Substitutions in a nanobody directed at an antibiotic biosynthesis monooxygenase

The target is an antibiotic biosynthesis monooxygenase from Actinomycetes, or possibly one domain of it. Its site combines a helical surface, an adjoining loop and parts of the neighbouring strands, with both charged and hydrophobic side chains. All structures and binding effects described here are computed, and none has been measured.

The target sequence is: MSQNPVVVTAVFQFRPDARDRVRDALRAAAARVHEEPGCELYALHEAEDRLVLVEKWASRRALDTHSAATAVRDLHARVDDLLLAPAEVTVLSPVPSGRPDRGAL

The starting nanobody (VHH) sequence is: QVQLVETGGGLVQAGGSLRLSCATSGFDFSIESMGWYRQAPGKERELVASIAILGSTHYADSVKGRFTISRDNAKNTISLEMNSLKPDDTAVYYCNINSWYPTGEENWGQGTQVTVSS

Here is the predicted structure of the unmutated complex.
């Protein structure tokens, strides 16, 4: 039984003319992903030239299941040609520190 | 199940060219982003080039301008045209589905060796 949550950042550098389409695709994906087992956070953020997901999964197994699920496949198909580079996904191990409500996701 | 068969490797002089090919089966190629990867001895496997479902491409900085990835959806194949080869390009080259997540390694083929002599 895994007790090690994982955190993910995913960065989507969209083409200048594709911001709205990428945002819409990510919002649609989030609605589906929030219902996936082990999803503790899937939160979309926007910068001038990119969109960023911050994710938390209950376990590496939950993340692996998500990575193969239809929501991700549909998202990938919808945005792959709208990005300047492949999405940059980083898997992180939490390092909780200080106050639990401020030092951990 | 998923099968990936790489061909076209060999020994070539620096400055030379090679064209790699990847035959795929066991999945719906038409809806997958694909990539070429390489692994030199003692190093981690790295993405060299990728091609999206509708044909958009991306290249690692180390090969940009020298390598060209292409796909043929009718034949379920991808190719890597490698020009101006350097000794640092020496590696085993693999194709695979280009997943955004660095997950397990279930579907790798045998790869094809590229050796670039000085």
């Amino acid at each position: 039984m895994s007790q090690n949550p994982v955190v993910v950042t995913a960065v989507f550098q969209f083409r200048p003319d594709a911001r709205d389409r990428v945002r819409d695709a990510l919002r649609a994906a989030a609605a589906r992903v929030h219902e996936e087992p082990g999803c503790e956070l899937y939160a979309l953020h926007e910068a001038e030239d990119r969109l960023v997901l911050v994710e938390k999964w209950a376990s590496r197994r939950a993340l692996d299941t998500h990575s193969a699920a239809t929501a991700v496949r549909d998202l990938h198909a919808r945005v792959d040609d709208l990005l300047l580079a492949p999405a940059e996904v980083t898997v992180l191990s939490p390092v909780p520190s200080g106050r639990p409500d401020r030092g951990a996701l | 199940q998923v099968q990936l068969v790489e061909t076209g490797g060999g020994l070539v002089q620096a400055g030379g060219s090679l064209r790699l090919s990847c035959a795929t089966s066991g999945f719906d190629f038409s809806i997958e982003s694909m990539g070429w990867y390489r692994q030199a001895p003692g190093k981690e496997r790295e993405l060299v080039a990728s091609i999206a479902i509708l044909g958009s491409t991306h290249y690692a900085d180390s090969v940009k301008g020298r390598f060209t990835i292409s796909r043929d959806n009718a034949k379920n194949t991808i190719s890597l045209e490698m020009n101006s080869l350097k000794p640092d390009d020496t590696a085993v080259y693999y194709c695979n589905i280009n997943s955004w997540y660095p997950t397990g390694e279930e579907n790798w083929g045998q790869g094809t060796q590229v050796t670039v002599s000085s």

Numbering is sequential along each chain and follows no antibody scheme. At the start, the nanobody's first two binding loops, CDR1 and CDR2, lie around target Asp80 and Asp81. From CDR3, Trp100 rests among target Phe12, Leu75, His76, Val79 and Ala87. Every substitution is in the nanobody, and each variant is compared with its parent, the best design up to that point.

Under Ser56Glu + Tyr101Trp, predicted affinity for the target goes down. In the parent, CDR2 Ser56 hydrogen-bonds to target Asp81, while CDR3 Tyr101 bonds to target Glu55 and His66 and packs against Leu63, Val72 and Val89. The variant cannot be placed reliably. Glutamate may repel Asp81, and tryptophan may fit poorly in the tyrosine's space, but the two effects cannot be separated.

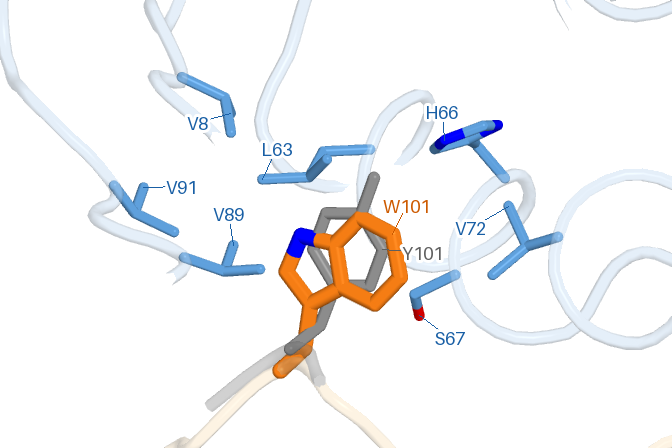
Tyr101Trp near target Leu63, His66, Val72 and Val89, with the old side chain gray, the new one orange and target residues blue. Here and below, any dashes link polar atoms that lie close in one sampled model; only those that persist from model to model count as bonds in the text.

For Pro102Val, predicted binding to the target is steady. This CDR3 proline touches target Val91, and its backbone bonds to Arg60. Valine is similarly small and nonpolar, which may make it an adequate replacement, although its modelled position is too uncertain to confirm this. The parent is retained.

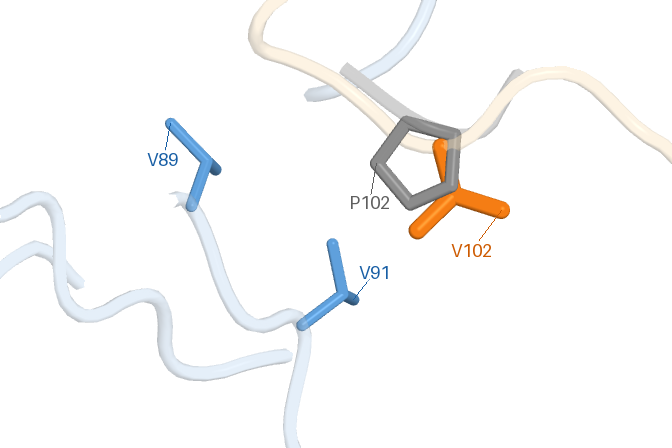
Pro102Val beside target Val89 and Val91.

For the Leu54Gly variant, binding to the target probably deteriorates. Leu54, in CDR2, lies against target Asp81 and bonds to it through the backbone. No dependable pose emerges with glycine. Removing the side chain presumably sacrifices that packing and loosens the loop.

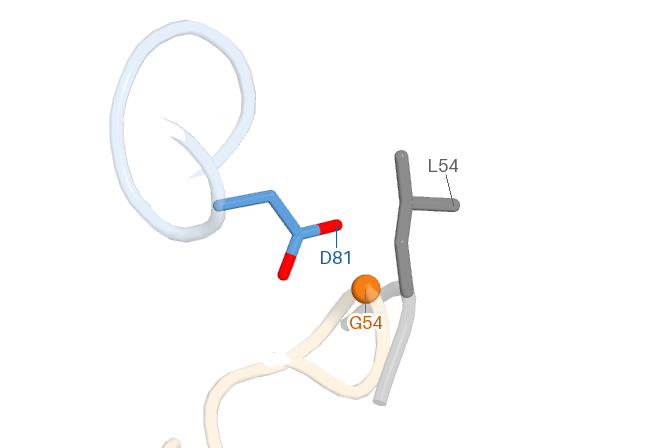
Leu54Gly beside target Asp81.

Under Ser33Asn, computed affinity goes down. The CDR1 serine hydrogen-bonds to target Asp80, and the variant's contacts are unresolved. Asparagine can also donate a hydrogen bond, so the difficulty may be geometric, with a longer amide unable to fit where a short hydroxyl does.

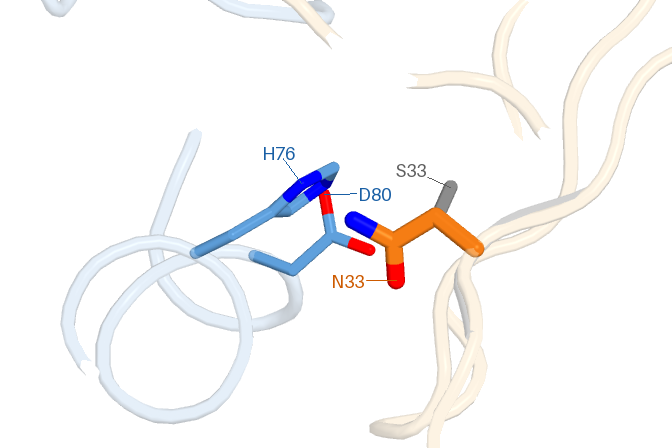
Ser33Asn near target His76 and Asp80, with the variant laid onto the parent's pose.

For Ile53Val, predicted binding is lower. Ile53 of CDR2 packs against target Ala77. Valine keeps the branched shape but is a carbon shorter. With no trustworthy pose for the variant, it is unclear whether the cost lies in that contact or in the conformation of the loop.

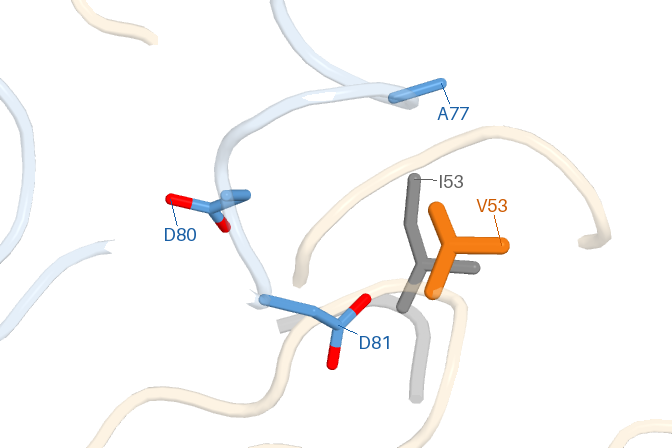
Ile53Val near target Ala77, Asp80 and Asp81.

For the Ile53Pro + Ser56Thr variant, binding probably improves, and it becomes the parent. Within CDR2, Pro53 gives up the packing on target Ala77 and only grazes Asp80 and Asp81. Thr56 keeps the serine's interactions with target Asp81 and adds a hydrogen bond to that residue's backbone. Nanobody Trp100 also gains a bond to target Asp80 and packs against Asp80 and Val89. Proline may stiffen the loop while threonine holds its hydroxyl in place, but neither can be credited alone. Evidently the Ala77 contact is dispensable in this combination.

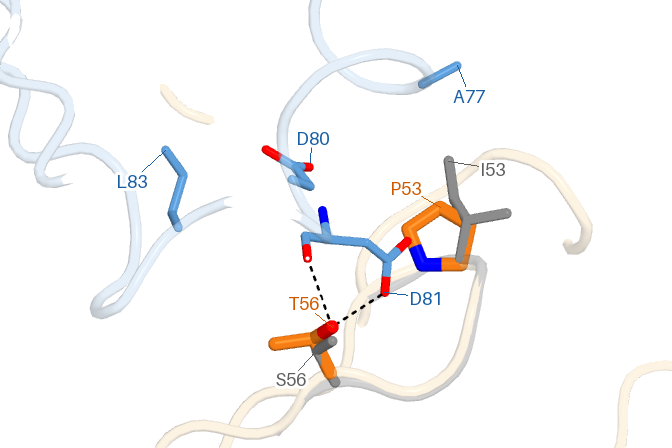
Ile53Pro + Ser56Thr near target Ala77, Asp80, Asp81 and Leu83.

Under Ser99Thr, predicted affinity holds steady. Either residue at this CDR3 position only brushes target His76, so the added methyl group appears to contribute little. Nanobody Tyr101 loses its bond to target Glu55 without evident cost, and Ser99 stays.

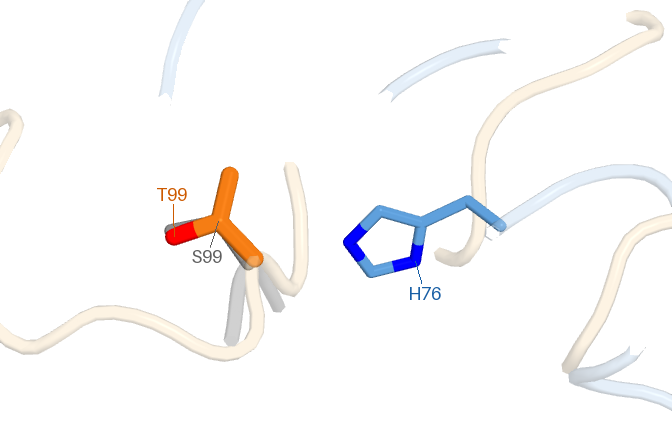
Ser99Thr beside target His76.

For Pro102Arg, computed binding is steady. The proline in this parent packs on target Val91, whereas arginine leaves that contact and makes only a glancing approach to Arg60. Since both valine and arginine are tolerated, this CDR3 side chain seems to contribute little. The parent is unchanged.

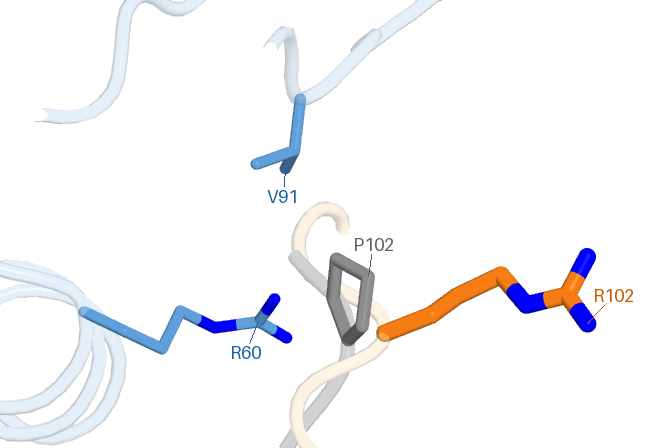
Pro102Arg near target Arg60 and Val91.

For the His58Asn variant, binding probably deteriorates sharply. In the parent, this CDR2 histidine bonds to the backbone of target Leu84 and lies against Leu84, Ala85 and Pro86. The variant has no reliable pose. Asparagine retains hydrogen-bonding groups but lacks the ring, suggesting that a broad, flat surface matters against this target loop.

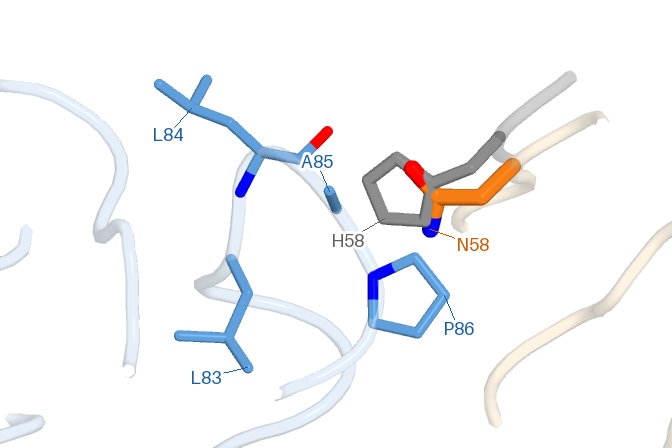
His58Asn against target Leu83, Leu84, Ala85 and Pro86.

Under Ser99Arg, predicted affinity goes up, and the substitution is carried forward. The CDR3 serine lightly touches target His76, and arginine is scarcely more engaged, skimming Ser67 and His76. No new hydrogen bond or salt bridge appears, so the contacts do not explain the gain.

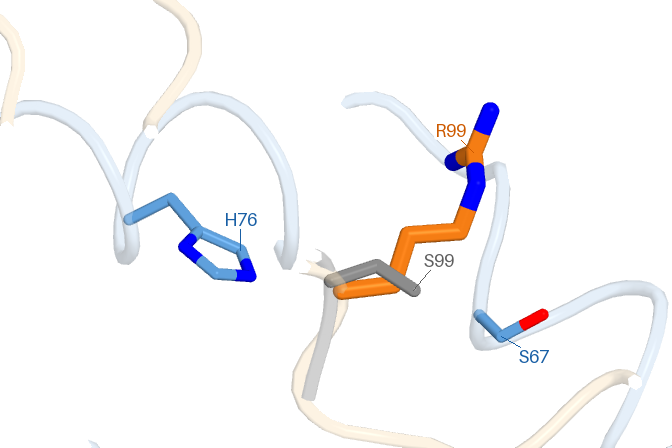
Ser99Arg near target Ser67 and His76.

For Gly55Pro + Arg99Ser, predicted binding is much lower, and the variant's placement is uncertain. In CDR2, the backbone of Gly55 bonds to target Asp81. Proline has no amide hydrogen to donate and cannot adopt many of the conformations open to glycine. The CDR3 reversion also removes the arginine that has just helped, so both substitutions plausibly share in the loss.

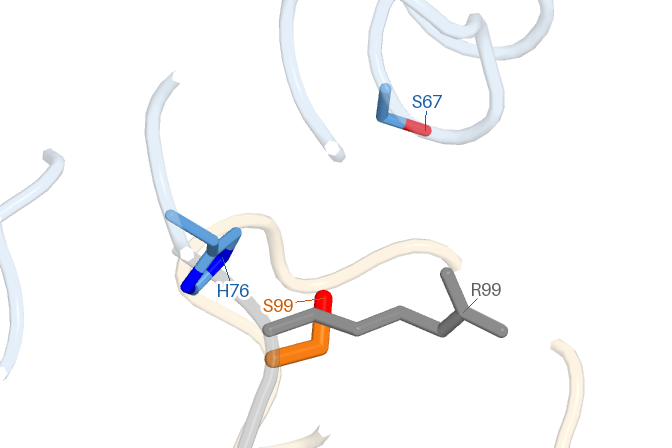
Arg99Ser near target Ser67 and His76.

For the Thr103Ser variant, binding probably persists unchanged. Thr103 of CDR3 makes marginal contact with target Arg60, Asp64 and Ser67, and serine retains only the touch on Arg60. The methyl group seems unimportant in this parent, which is kept.

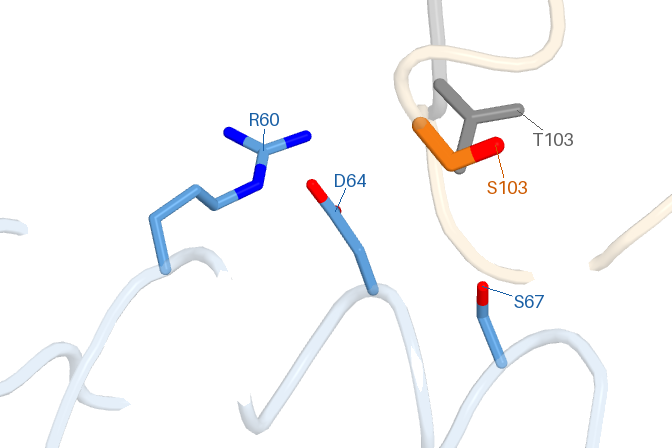
Thr103Ser near target Arg60, Asp64 and Ser67.

Under Leu54Arg, computed affinity holds steady, and leucine remains. Arginine preserves both the CDR2 backbone bond to target Asp81 and the packing against it, although nanobody Tyr101 loses contact with target Val72. No salt bridge forms, so the aliphatic stem of arginine may simply stand in for leucine.

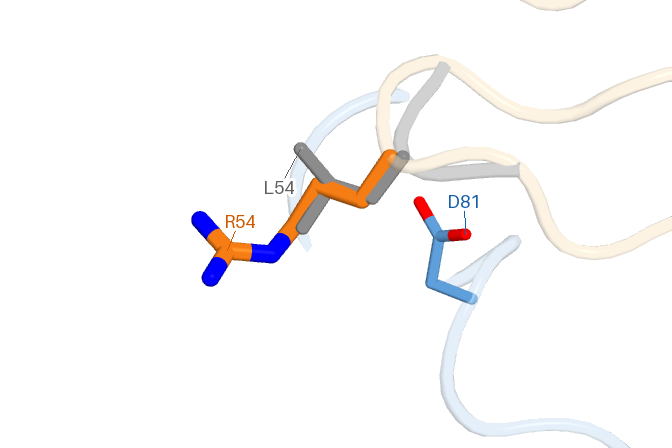
Leu54Arg beside target Asp81.

For His58Tyr, predicted binding is steady, and the parent stands. Tyrosine still packs on target Ala85 and Pro86 but loses the histidine's bond and packing with Leu84. The backbone of nanobody Trp100 also loses a bond to target His76. Set beside the asparagine result, this suggests that the ring at this CDR2 position matters more than its hydrogen bond.

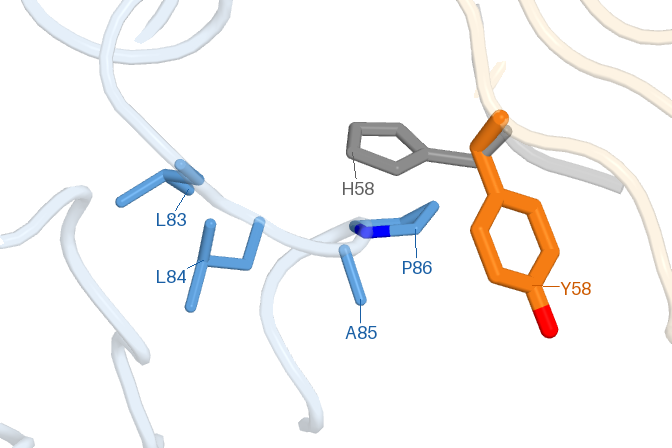
His58Tyr against target Leu83, Leu84, Ala85 and Pro86.

For the Leu54Val variant, binding probably deteriorates sharply. Leucine packs on target Asp81 and bonds to it through the backbone, whereas valine yields no credible pose. Valine branches at the beta carbon, next to the main chain, which leucine and arginine do not. Such branching may distort this CDR2 turn, and could explain why valine appears more damaging than glycine.

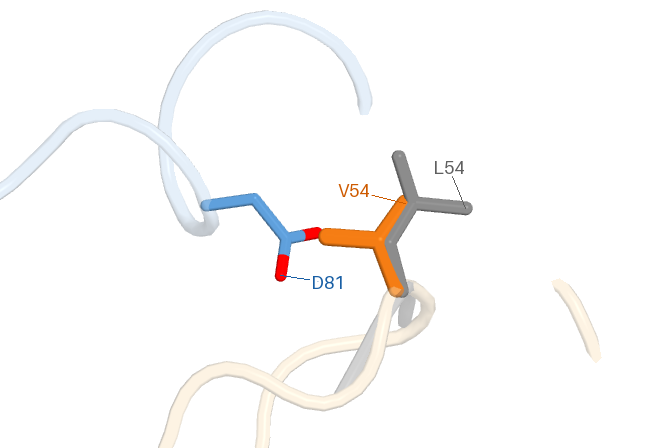
Leu54Val beside target Asp81, with the variant laid onto the parent's pose.

Under Asn98Phe, predicted affinity goes up substantially, and the variant becomes the parent. The CDR3 asparagine hardly reaches target His76. Phenylalanine packs against both His76 and Pro86, and its backbone bonds to target Arg73. The ring probably fills space between helix and loop that the small amide leaves open.

The neighbouring nanobody residues adjust as well. Tyr101 gains a bond to target Arg60 and packing on Val91, while Trp100 loses its bonds to target His76 and its contact with Val89. Nanobody Arg99 comes close to the like charge of target Arg73, a possible cost that the gains apparently outweigh.

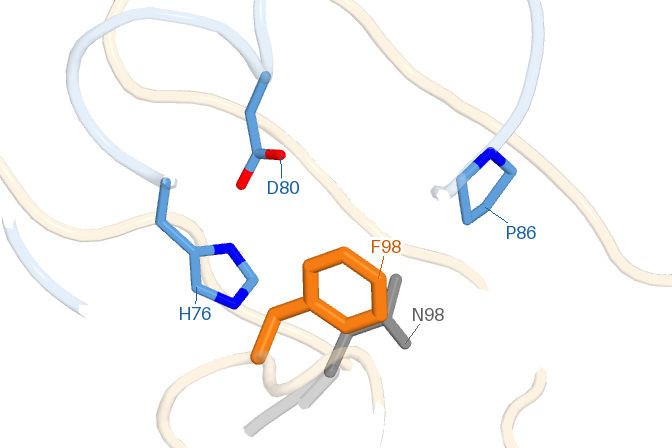
Asn98Phe near target His76, Asp80 and Pro86.

For Leu54Ile + Thr103Gly, predicted binding is much lower, and the variant's contacts cannot be assigned. In the parent, CDR2 Leu54 lies on target Asp81, and CDR3 Thr103 now packs on target Asp64. Isoleucine is beta-branched like valine, which fits the earlier pattern at position 54. However, glycine also removes the side chain facing Asp64, so the loss cannot be assigned to either alone.

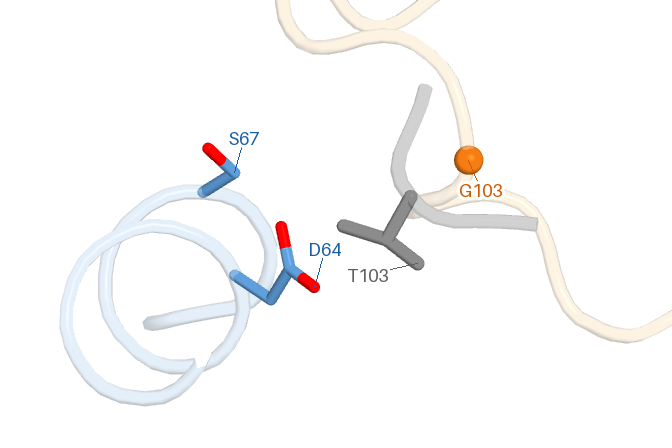
Thr103Gly near target Asp64 and Ser67, with the variant laid onto the parent's pose.

The best design overall therefore carries Ile53Pro + Ser56Thr + Asn98Phe + Ser99Arg. It is predicted to bind far better than the starting nanobody, and its interface is modelled with confidence.

The final sequence is: QVQLVETGGGLVQAGGSLRLSCATSGFDFSIESMGWYRQAPGKERELVASIAPLGTTHYADSVKGRFTISRDNAKNTISLEMNSLKPDDTAVYYCNIFRWYPTGEENWGQGTQVTVSS

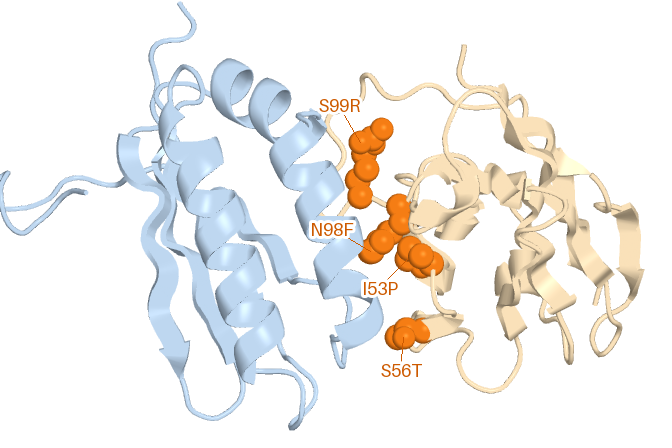
The whole final complex, with the target pale blue, the nanobody pale orange and the side chains that differ from the start as orange spheres.

Against this target, the predictions favor a binder that surrounds the acidic pair with backbone groups and small hydroxyls. Nanobody Ser33 serves target Asp80, while the backbone of residues 54 to 56 and the Thr56 side chain serve Asp81. The favored loop keeps Gly55 and pairs Thr56 with Pro53. Position 54 appears to need a substantial side chain without beta branching, such as leucine or arginine.

The predictions also favor rings on the adjoining surfaces. Histidine or tyrosine at nanobody position 58 covers target Ala85 and Pro86, and Phe98, the source of the largest computed gain, lies against target His76 and Pro86. Trp100, never itself varied, occupies the largely hydrophobic patch around target Phe12, Leu75 and Val79, and Tyr101 covers target Leu63, Val89 and Val91. Nanobody Glu32, also unvaried, forms a salt bridge with target Arg73. Arginine is preferred at position 99 for reasons the contacts leave open, while position 102 tolerates quite different side chains and position 103 accepted serine.

The models argue against asparagine at nanobody positions 33 and 58, valine at 53, and glycine or valine at 54. Glutamate at 56, proline at 55, isoleucine at 54, tryptophan at 101 and glycine at 103 also warrant caution, although each was seen only alongside another substitution.